Antibody recognition of a RelE/StbE family toxin

The antibody Fv in this series covered a mostly helical surface of a bacterial RelE/StbE family addiction module toxin, where hydrophobic side chains lay among arginines and polar amides.

Target sequence: MIKTFSDRETKKIYDQEFSKKLPRNIQIVALRKLLLLNNAKSIADLKNPPANHLEKLKGDRQGQYSIRINDQWRICFRWQDADSSIYDVEIVDYH

Starting Fv: VH: EVTLKESGPALVKPTQTLTLTCTFSGFLLSEDDDIIGWIRQPPGKALEWLANIYSSDLKEYNPSLKNRLTISKDTSKNQVVLTMTNMDPVDTATYYCARAEVFSFDVWGQGTMVTVSS VL: DIQMTQSPSSLSASVGDRVTITCLASEDIHKLLAWYQQKPGKAPKLLIYAAKRLESGVPSRFSGSGSGTDYTLTISSLQPEDFATYYCQQYLSESLTFGGGTKVEIK

Computed backbone of the complex, before any changes:
């Protein structure tokens, strides 16, 4: 269950508010992925569908995971196993 | 002003392939732009979604019709094309194209009636 | 596929009546629901998205509500131009589905 967002635009997408700062064509896909994230009961649930490309991040984002929106955009988050809580959810441009 | 217009044959014989073109203006279909979808409606019946195409070229199809549908775009002509194979009289319907800006279809074409009969 | 069941399939009402139309989803759709109005011989027109948000230019007598599987469209005071067929549509899944429609007729 999502507990926090790390930016306002990601929160707006989750609430189905249009974001002027994010590409229009990714917002519905991002929303569907955020709902998938909120309903996950284990980190392994996020391996399906395989197009998520669930990844444990390294370097500057160590301690985070990501799932893909498309080839350029991802959702990054922190996962807590104890209660299946999700923190610091953010839509990120990976170039 | 955003507009969409469907074009294609009014009559198709069973087993033939239907090709429909959606020509749009007032926006450009690019990686950061809108979604174009196709929806049909048999006479007196409910709406049925067929396919979407995104500016990124991501495509989504109605699973019950996926093997019969192909959607594509030609951004230089502001067109989206739907091809539906192996037409049957039950496919007789008005076919609409529509634009989705973010969450739902906010602009629709007028529709084109397609009759499938011998 | 997520199945959308609308009720009633038709209703008769007078100008000024309060009209309520229901839409039941086969699973939780998390308010990813739109309502459309369609008049005979015309394309559908978007009224409401996100279960409750009015599309620009839609009169305030239209309202949407609901959560989970149960959603409603309400017309607070029916006008002559509101006699039409209304459709709900879920967009939670990549396989979009519409309800069967509710025809609102003059009594």
């Amino acid at each position: 269950m999502i507990k926090t967002f790390s930016d306002r635009e990601t929160k707006k997408i989750y609430d189905q508010e249009f974001s002027k700062k994010l590409p229009r064509n990714i917002q519905i896909v991002a929303l569907r992925k955020l709902l998938l994230l909120n309903n996950a009961k284990s980190i392994a649930d996020l391996k399906n569908p395989p197009a998520n490309h669930l990844e444990k991040l390294k370097g500057d984002r160590q301690g985070q995971y990501s799932i893909r929106i498309n080839d350029q955009w991802r959702i990054c988050f922190r996962w807590q196993d104890a209660d299946s809580s999700i923190y610091d959810v953010e839509i990120v441009d990976y170039h | 002003e955003v507009t969409l217009k469907e074009s294609g044959p009014a009559l198709v014989k069973p087993t033939q392939t239907l090709t429909l073109t959606c020509t749009f203006s007032g926006f450009l279909l690019s990686e950061d732009d809108d979604i174009i979808g196709w929806i049909r409606q048999p006479p007196g019946k409910a709406l049925e979604w067929l396919a979407n195409i995104y500016s990124s070229d991501l495509k989504e199809y109605n699973p019950s019709l996926k093997n019969r549908l192909t959607i594509s775009k030609d951004t230089s002509k502001n067109q989206v094309v739907l091809t539906m194979t192996n037409m049957d009289p039950v496919d007789t319907a008005t076919y609409y194209c529509a634009r989705a800006e973010v969450f739902s279809f906010d602009v629709w074409g007028q529709g084109t009636m397609v009759t499938v009969s011998s | 596929d997520i199945q959308m069941t609308q009720s009633p399939s038709s209703l008769s009402a007078s100008v000024g009546d309060r009209v309520t139309i229901t839409c039941l989803a086969s699973e939780d759709i998390h308010k990813l629901l739109a309502w459309y109005q369609q008049k005979p011989g015309k394309a559908p027109k978007l009224l409401i998205y996100a279960a409750k948000r009015l599309e620009s230019g839609v009169p305030s007598r239209f309202s949407g509500s609901g959560s989970g599987t149960d959603y409603t469209l309400t017309i607070s005071s029916l006008q002559p131009e509101d006699f039409a067929t209304y459709y709900c549509q879920q967009y939670l899944s990549e396989s979009l589905t519409f309800g069967g429609g509710t025809k609102v007729e003059i009594k």

Every structure was a computer model, and every outcome a prediction drawn from it rather than a measurement. Antibody residues are marked VH or VL, and unmarked residues belong to the toxin. Numbering is sequential along each chain.

Step 1. VH E101D + VL L32E changed a glutamate that formed a salt bridge with R24 and a leucine that lay against Q16, L31 and L35. Computed binding went down sharply, and the starting Fv remained the current lead. No reliable pose emerged, but a shorter reach toward R24 or a charge beside the toxin's leucines could have been responsible.

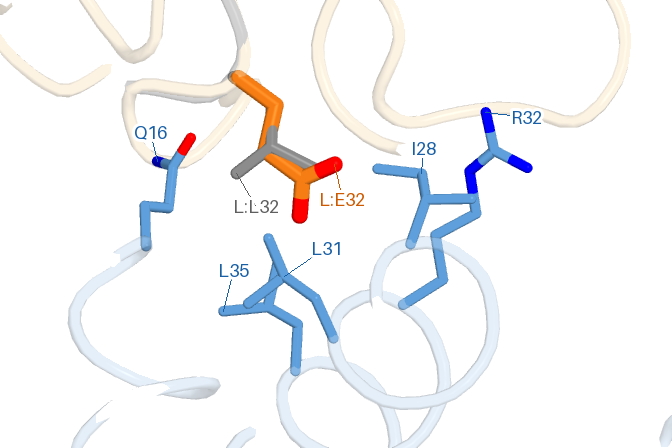
VL L32E laid onto the starting pose near Q16, L31 and L35, with the old side chain gray, the new one orange and toxin residues blue. Throughout, dashed lines are the polar contacts of just the one model drawn; the discussion ignores those that don't recur across predictions.

Step 2. VL K31N + VL L32E combined the same leucine replacement with a change to a lysine whose backbone hydrogen-bonded to Q16. The pair was predicted to destabilize the complex severely, leaving its geometry uncertain. Suspicion fell on the shared glutamate, since burying a carboxylate is costly.

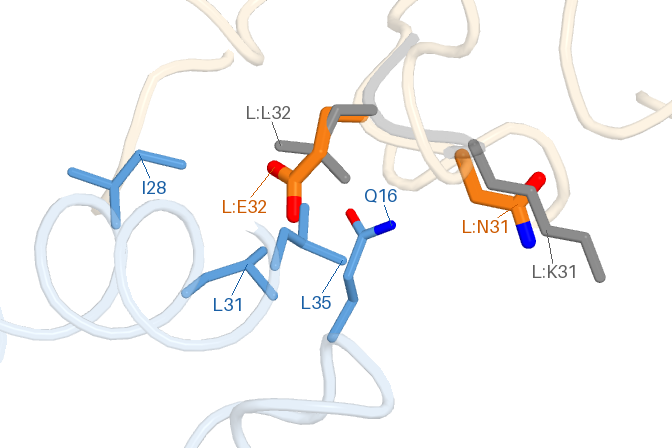
VL K31N + VL L32E laid onto the starting pose near Q16, I28, L31 and L35.

Step 3. VH Y54F + VL L32A removed the hydroxyl from a tyrosine that grazed N25, I28, V29 and R32, and trimmed the leucine. The modelled interaction got stronger, and this variant became the current lead. The phenylalanine settled against I28 and V29, while the alanine only brushed Q16. VH D33 also gained contact with N25, and VL H30 a backbone hydrogen bond to Q16. Closer nonpolar packing may have helped, although neither mutation was tested alone.

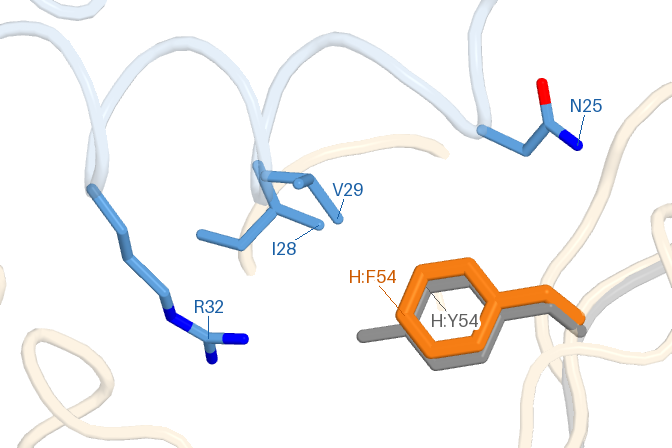
VH Y54F beside N25, I28, V29 and R32.

Step 4. VL H30D + VL L92D replaced two residues that rested on L35 and made backbone hydrogen bonds to Q16 and R32, respectively. The mutations were predicted to impair binding greatly. The Fv could not be placed with confidence, plausibly because two carboxylates made poor partners for L35.

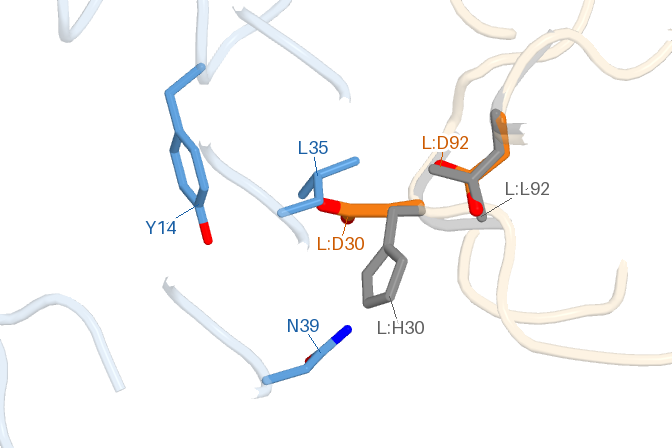
VL H30D + VL L92D laid onto the earlier pose near Y14, L35 and N39.

Step 5. VH S55Y + VL A32S altered a serine hydrogen-bonded to N25 and the alanine near Q16. Computed binding went down. The new serine bonded to Q16 and VL R53 gained contact with E17, but the tyrosine merely skimmed N25. The lost hydrogen bond may have outweighed those gains.

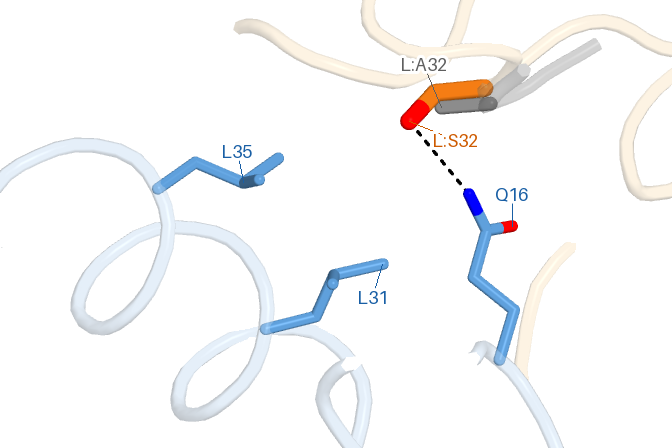
VL A32S beside Q16, L31 and L35.

Step 6. VH S56D + VH V102M changed a serine in light contact with N25 and a valine nestled against F18, R24 and Q27. Computed binding was essentially unchanged, and the current lead was kept. The aspartate stayed peripheral, and the methionine only grazed I28. The contacts did not explain why losing the valine's packing cost so little.

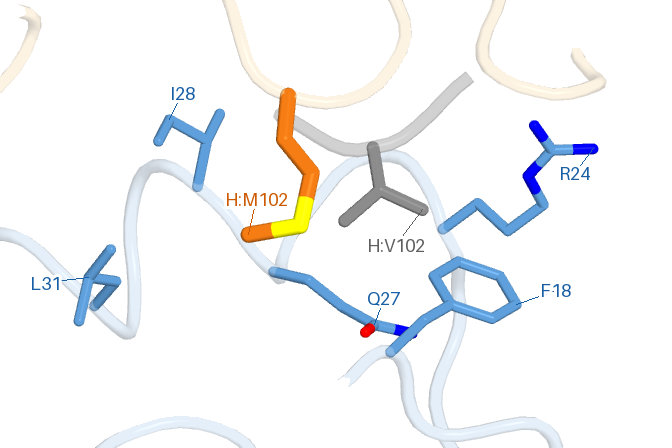
VH V102M among F18, R24, Q27, I28 and L31.

Step 7. VH F103V + VL H30Y replaced a phenylalanine touching Q16, I28 and L31, and the histidine that met L35 and Q16. The pair was predicted to improve binding and was carried forward. The valine fitted against F18 and I28. The tyrosine kept the histidine's contacts and added packing and a hydrogen bond with N39, although VL L92 drew away from L35. The phenol's longer reach was one plausible contributor.

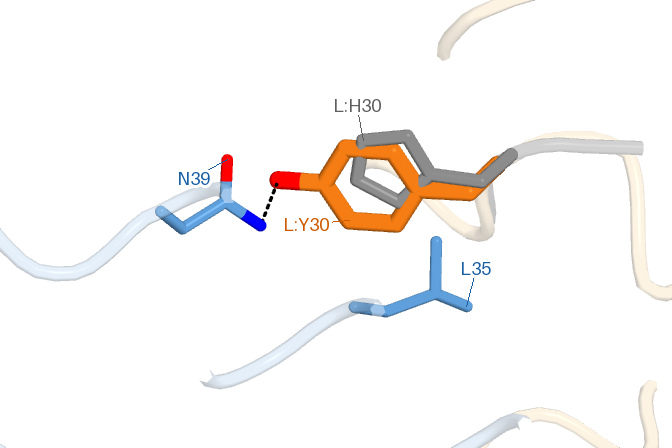
VL H30Y beside L35 and N39.

Step 8. VL K31H + VL R53K changed a lysine, by then only brushing Q16, and an arginine that lay along E17 and hydrogen-bonded to the backbone of D15 and Q16. The modelled interaction got weaker. The histidine made a backbone bond to Q16, while the new lysine kept the D15 bond and formed a salt bridge with E17 but released Q16. Hydrogen bonds from VH S55 and VL Y30 also disappeared, and the ion pair apparently could not compensate.

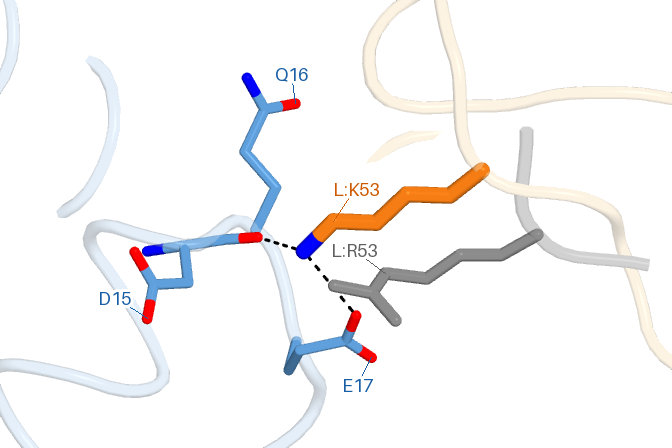
VL R53K beside D15, Q16 and E17.

Step 9. VL R53A + VL L96P truncated that arginine and replaced a leucine at the fringe of R32. Computed binding fell steeply, and no dependable pose was found. Alanine could not supply the arginine's side-chain hydrogen bonds, and proline may have distorted CDR-L3.

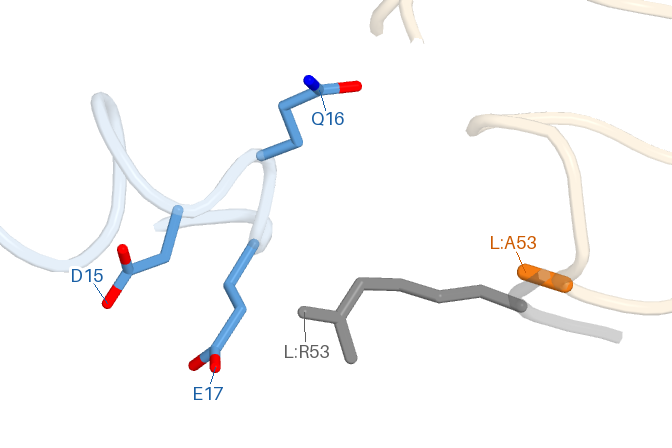
VL R53A beside D15, Q16 and E17.

Step 10. VH S55L + VL A50N enlarged the serine bonded to N25 and an alanine pressed against Q16. These mutations were predicted to destabilize the complex greatly. Its arrangement remained unclear, but leucine had no hydroxyl to offer N25, and asparagine may have crowded Q16.

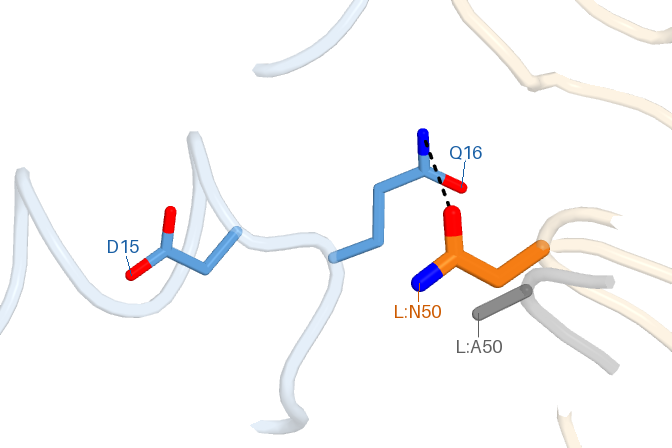
VL A50N beside D15 and Q16.

Step 11. VH E60D + VL E94D shortened two glutamates, the first salt-bridged to R32 and the second scarcely touching it. The modelled interaction got much weaker, with no trustworthy pose. Because charge was conserved, the result suggested that carboxylate reach mattered, most plausibly at VH E60.

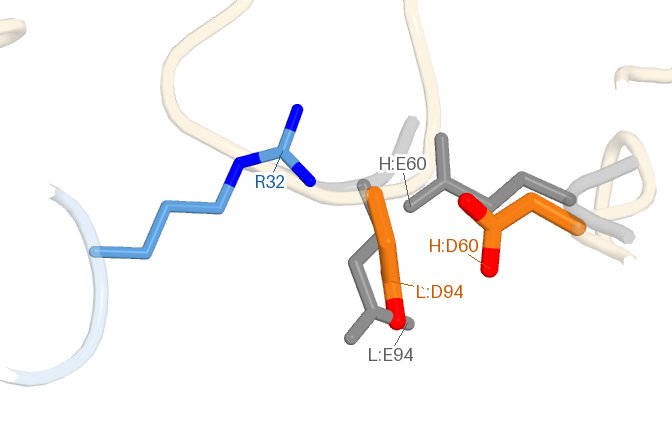
VH E60D + VL E94D around R32.

Step 12. VL R53K + VL L96I exchanged the arginine spanning D15, Q16 and E17 and the leucine near R32 for close relatives. The pair was predicted to impair binding. Here the lysine kept both backbone bonds but lost E17, and the isoleucine made no lasting toxin contact. Packing by the flat guanidinium group may therefore have mattered as well.

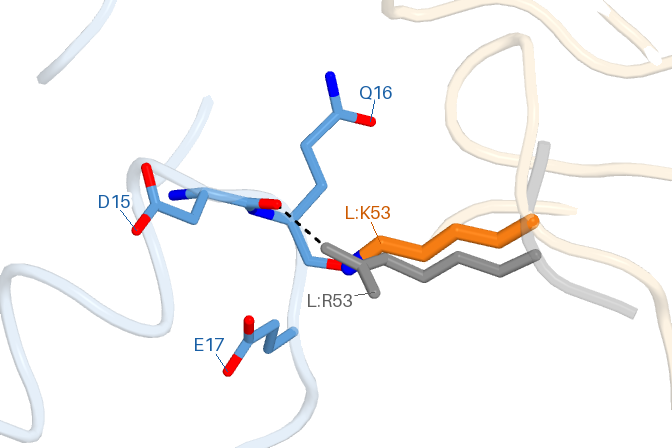
VL R53K with D15, Q16 and E17.

Step 13. VL K31T + VL R53H changed the lysine bordering Q16 and the same arginine. Computed binding went down. The threonine bonded to Q16 through both backbone and side chain, but the histidine held no steady contact, probably being too short. VL Y91 also lost its packing against I28.

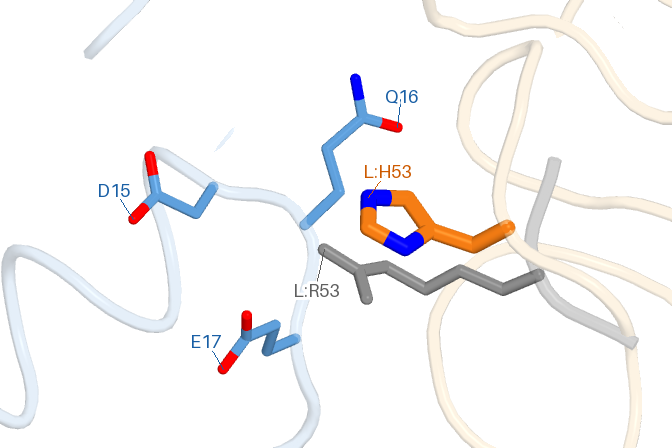
VL R53H beside D15, Q16 and E17.

Step 14. VH V102I + VH S104G altered two CDR-H3 residues, a valine that by then leaned only on F18 and a serine with no persistent toxin contact. The pair was predicted to stabilize the complex and joined the current lead. The isoleucine reached F18, R24 and Q27, while the glycine stayed off the interface. The extra carbon probably filled space while preserving the β-branching that methionine had lacked, though glycine may also have relaxed the loop.

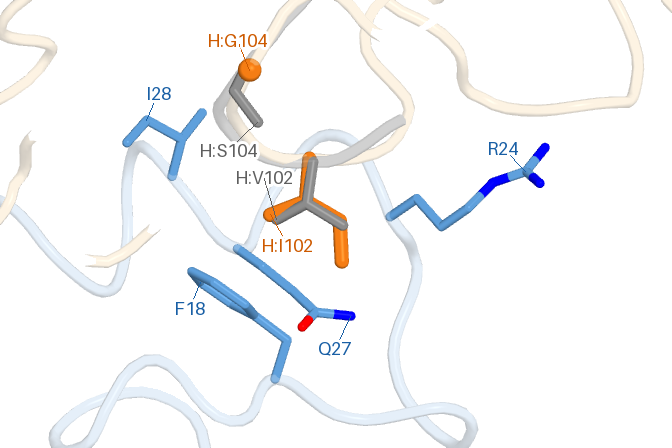
VH V102I + VH S104G near F18, R24, Q27 and I28.

Step 15. VH D32Y + VL K31L replaced an aspartate grazing R24 and the lysine, whose backbone was again bonded to Q16. Computed binding went up, and both mutations were retained. The tyrosine found no steady partner, and the leucine simply preserved the backbone bond, so the contacts left the gain unexplained.

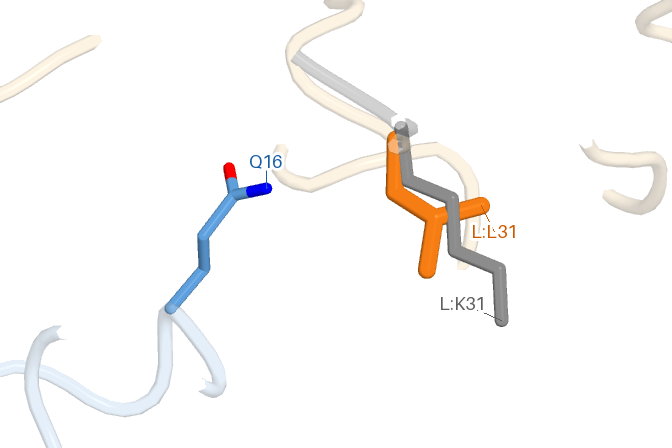
VL K31L beside Q16.

Step 16. VL Y30F + VL R53L removed the polar groups of the tyrosine bonded to N39 and the arginine bonded to D15 and Q16. The modelled interaction got far weaker. The phenylalanine still covered L35 and N39 but bonded to neither N39 nor Q16, and the leucine disengaged. VH Y32 and VH S56 gained packing, whereas VH S55 lost its N25 bond, VH I102 left R24 and VH V103 left F18. Losing polar anchors may have shifted the whole interface.

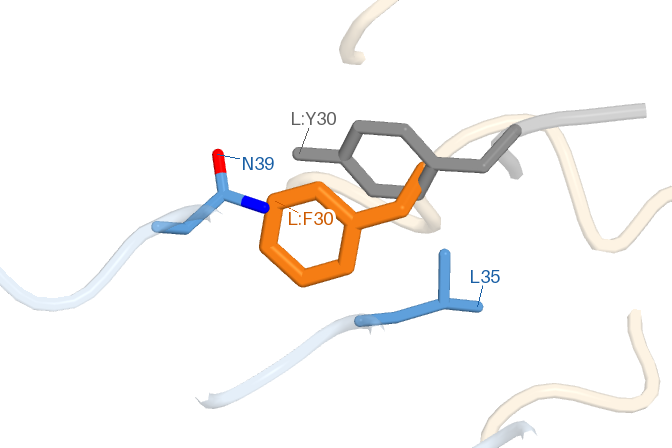
VL Y30F beside L35 and N39.

Step 17. VL L92F + VL S93R enlarged two CDR-L3 residues whose backbones hydrogen-bonded to R32. The mutations were predicted to impair binding severely. Both bonds survived, the phenylalanine met L35 and L36, and VH I102 reached I28, but VL Y30 lost its backbone bond to Q16. That loss, or a new positive charge near R32, may have outweighed the added packing.

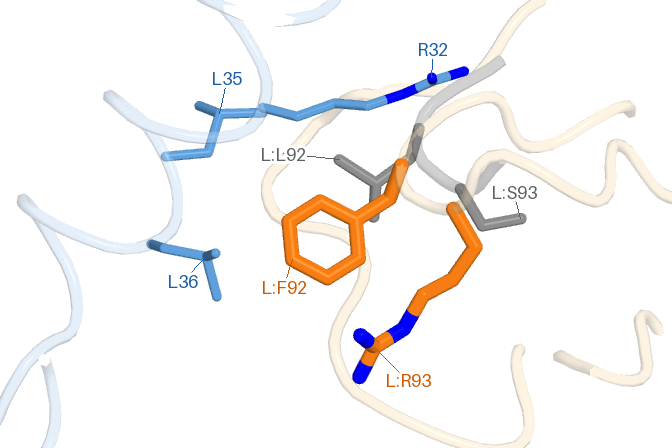
VL L92F + VL S93R near R32, L35 and L36.

The best design overall was the variant from step 15, which carried VH D32Y + Y54F + V102I + F103V + S104G and VL H30Y + K31L + L32A. Its interface was modelled with confidence, and its predicted binding was far stronger than that of the starting Fv.

Final Fv: VH: EVTLKESGPALVKPTQTLTLTCTFSGFLLSEYDDIIGWIRQPPGKALEWLANIFSSDLKEYNPSLKNRLTISKDTSKNQVVLTMTNMDPVDTATYYCARAEIVGFDVWGQGTMVTVSS VL: DIQMTQSPSSLSASVGDRVTITCLASEDIYLALAWYQQKPGKAPKLLIYAAKRLESGVPSRFSGSGSGTDYTLTISSLQPEDFATYYCQQYLSESLTFGGGTKVEIK

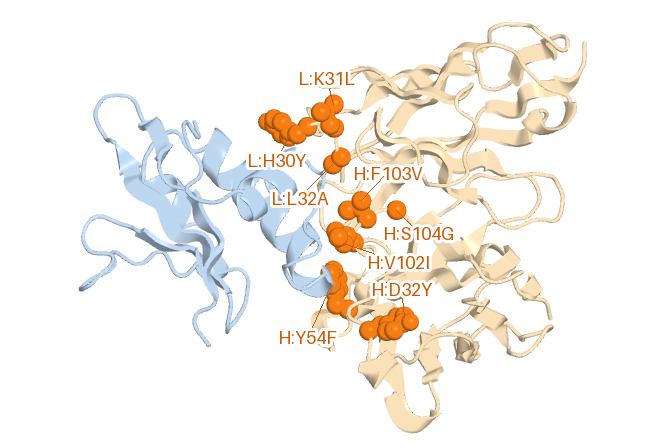
The whole final complex, with the toxin pale blue, the Fv pale orange and side chains that differ from the start as orange spheres.

Against this target, the predictions favored acidic partners for the toxin's arginines: VH D34 and VH E101 for R24, and a full-length glutamate, VH E60, for R32. Over F18 and I28 they favored nonpolar side chains, supplied by VH F54, VH I102 and VH V103. The preferred polar anchors were VL R53 at the backbone of D15 and Q16, VL Y30 at N39 and the small VH S55 at N25, supported by VL Y91 at Q16 and the CDR-L3 backbone at R32. Small residues, VL A32 and VL A50, suited the space around Q16.

Because mutations came in pairs, individual effects remained inferences. With that caution, the predictions argued against carboxylates facing L31 or L35, shortened salt-bridge partners, bulky replacements for VH S55, positive charge beside R32 and every tested substitute for VL R53.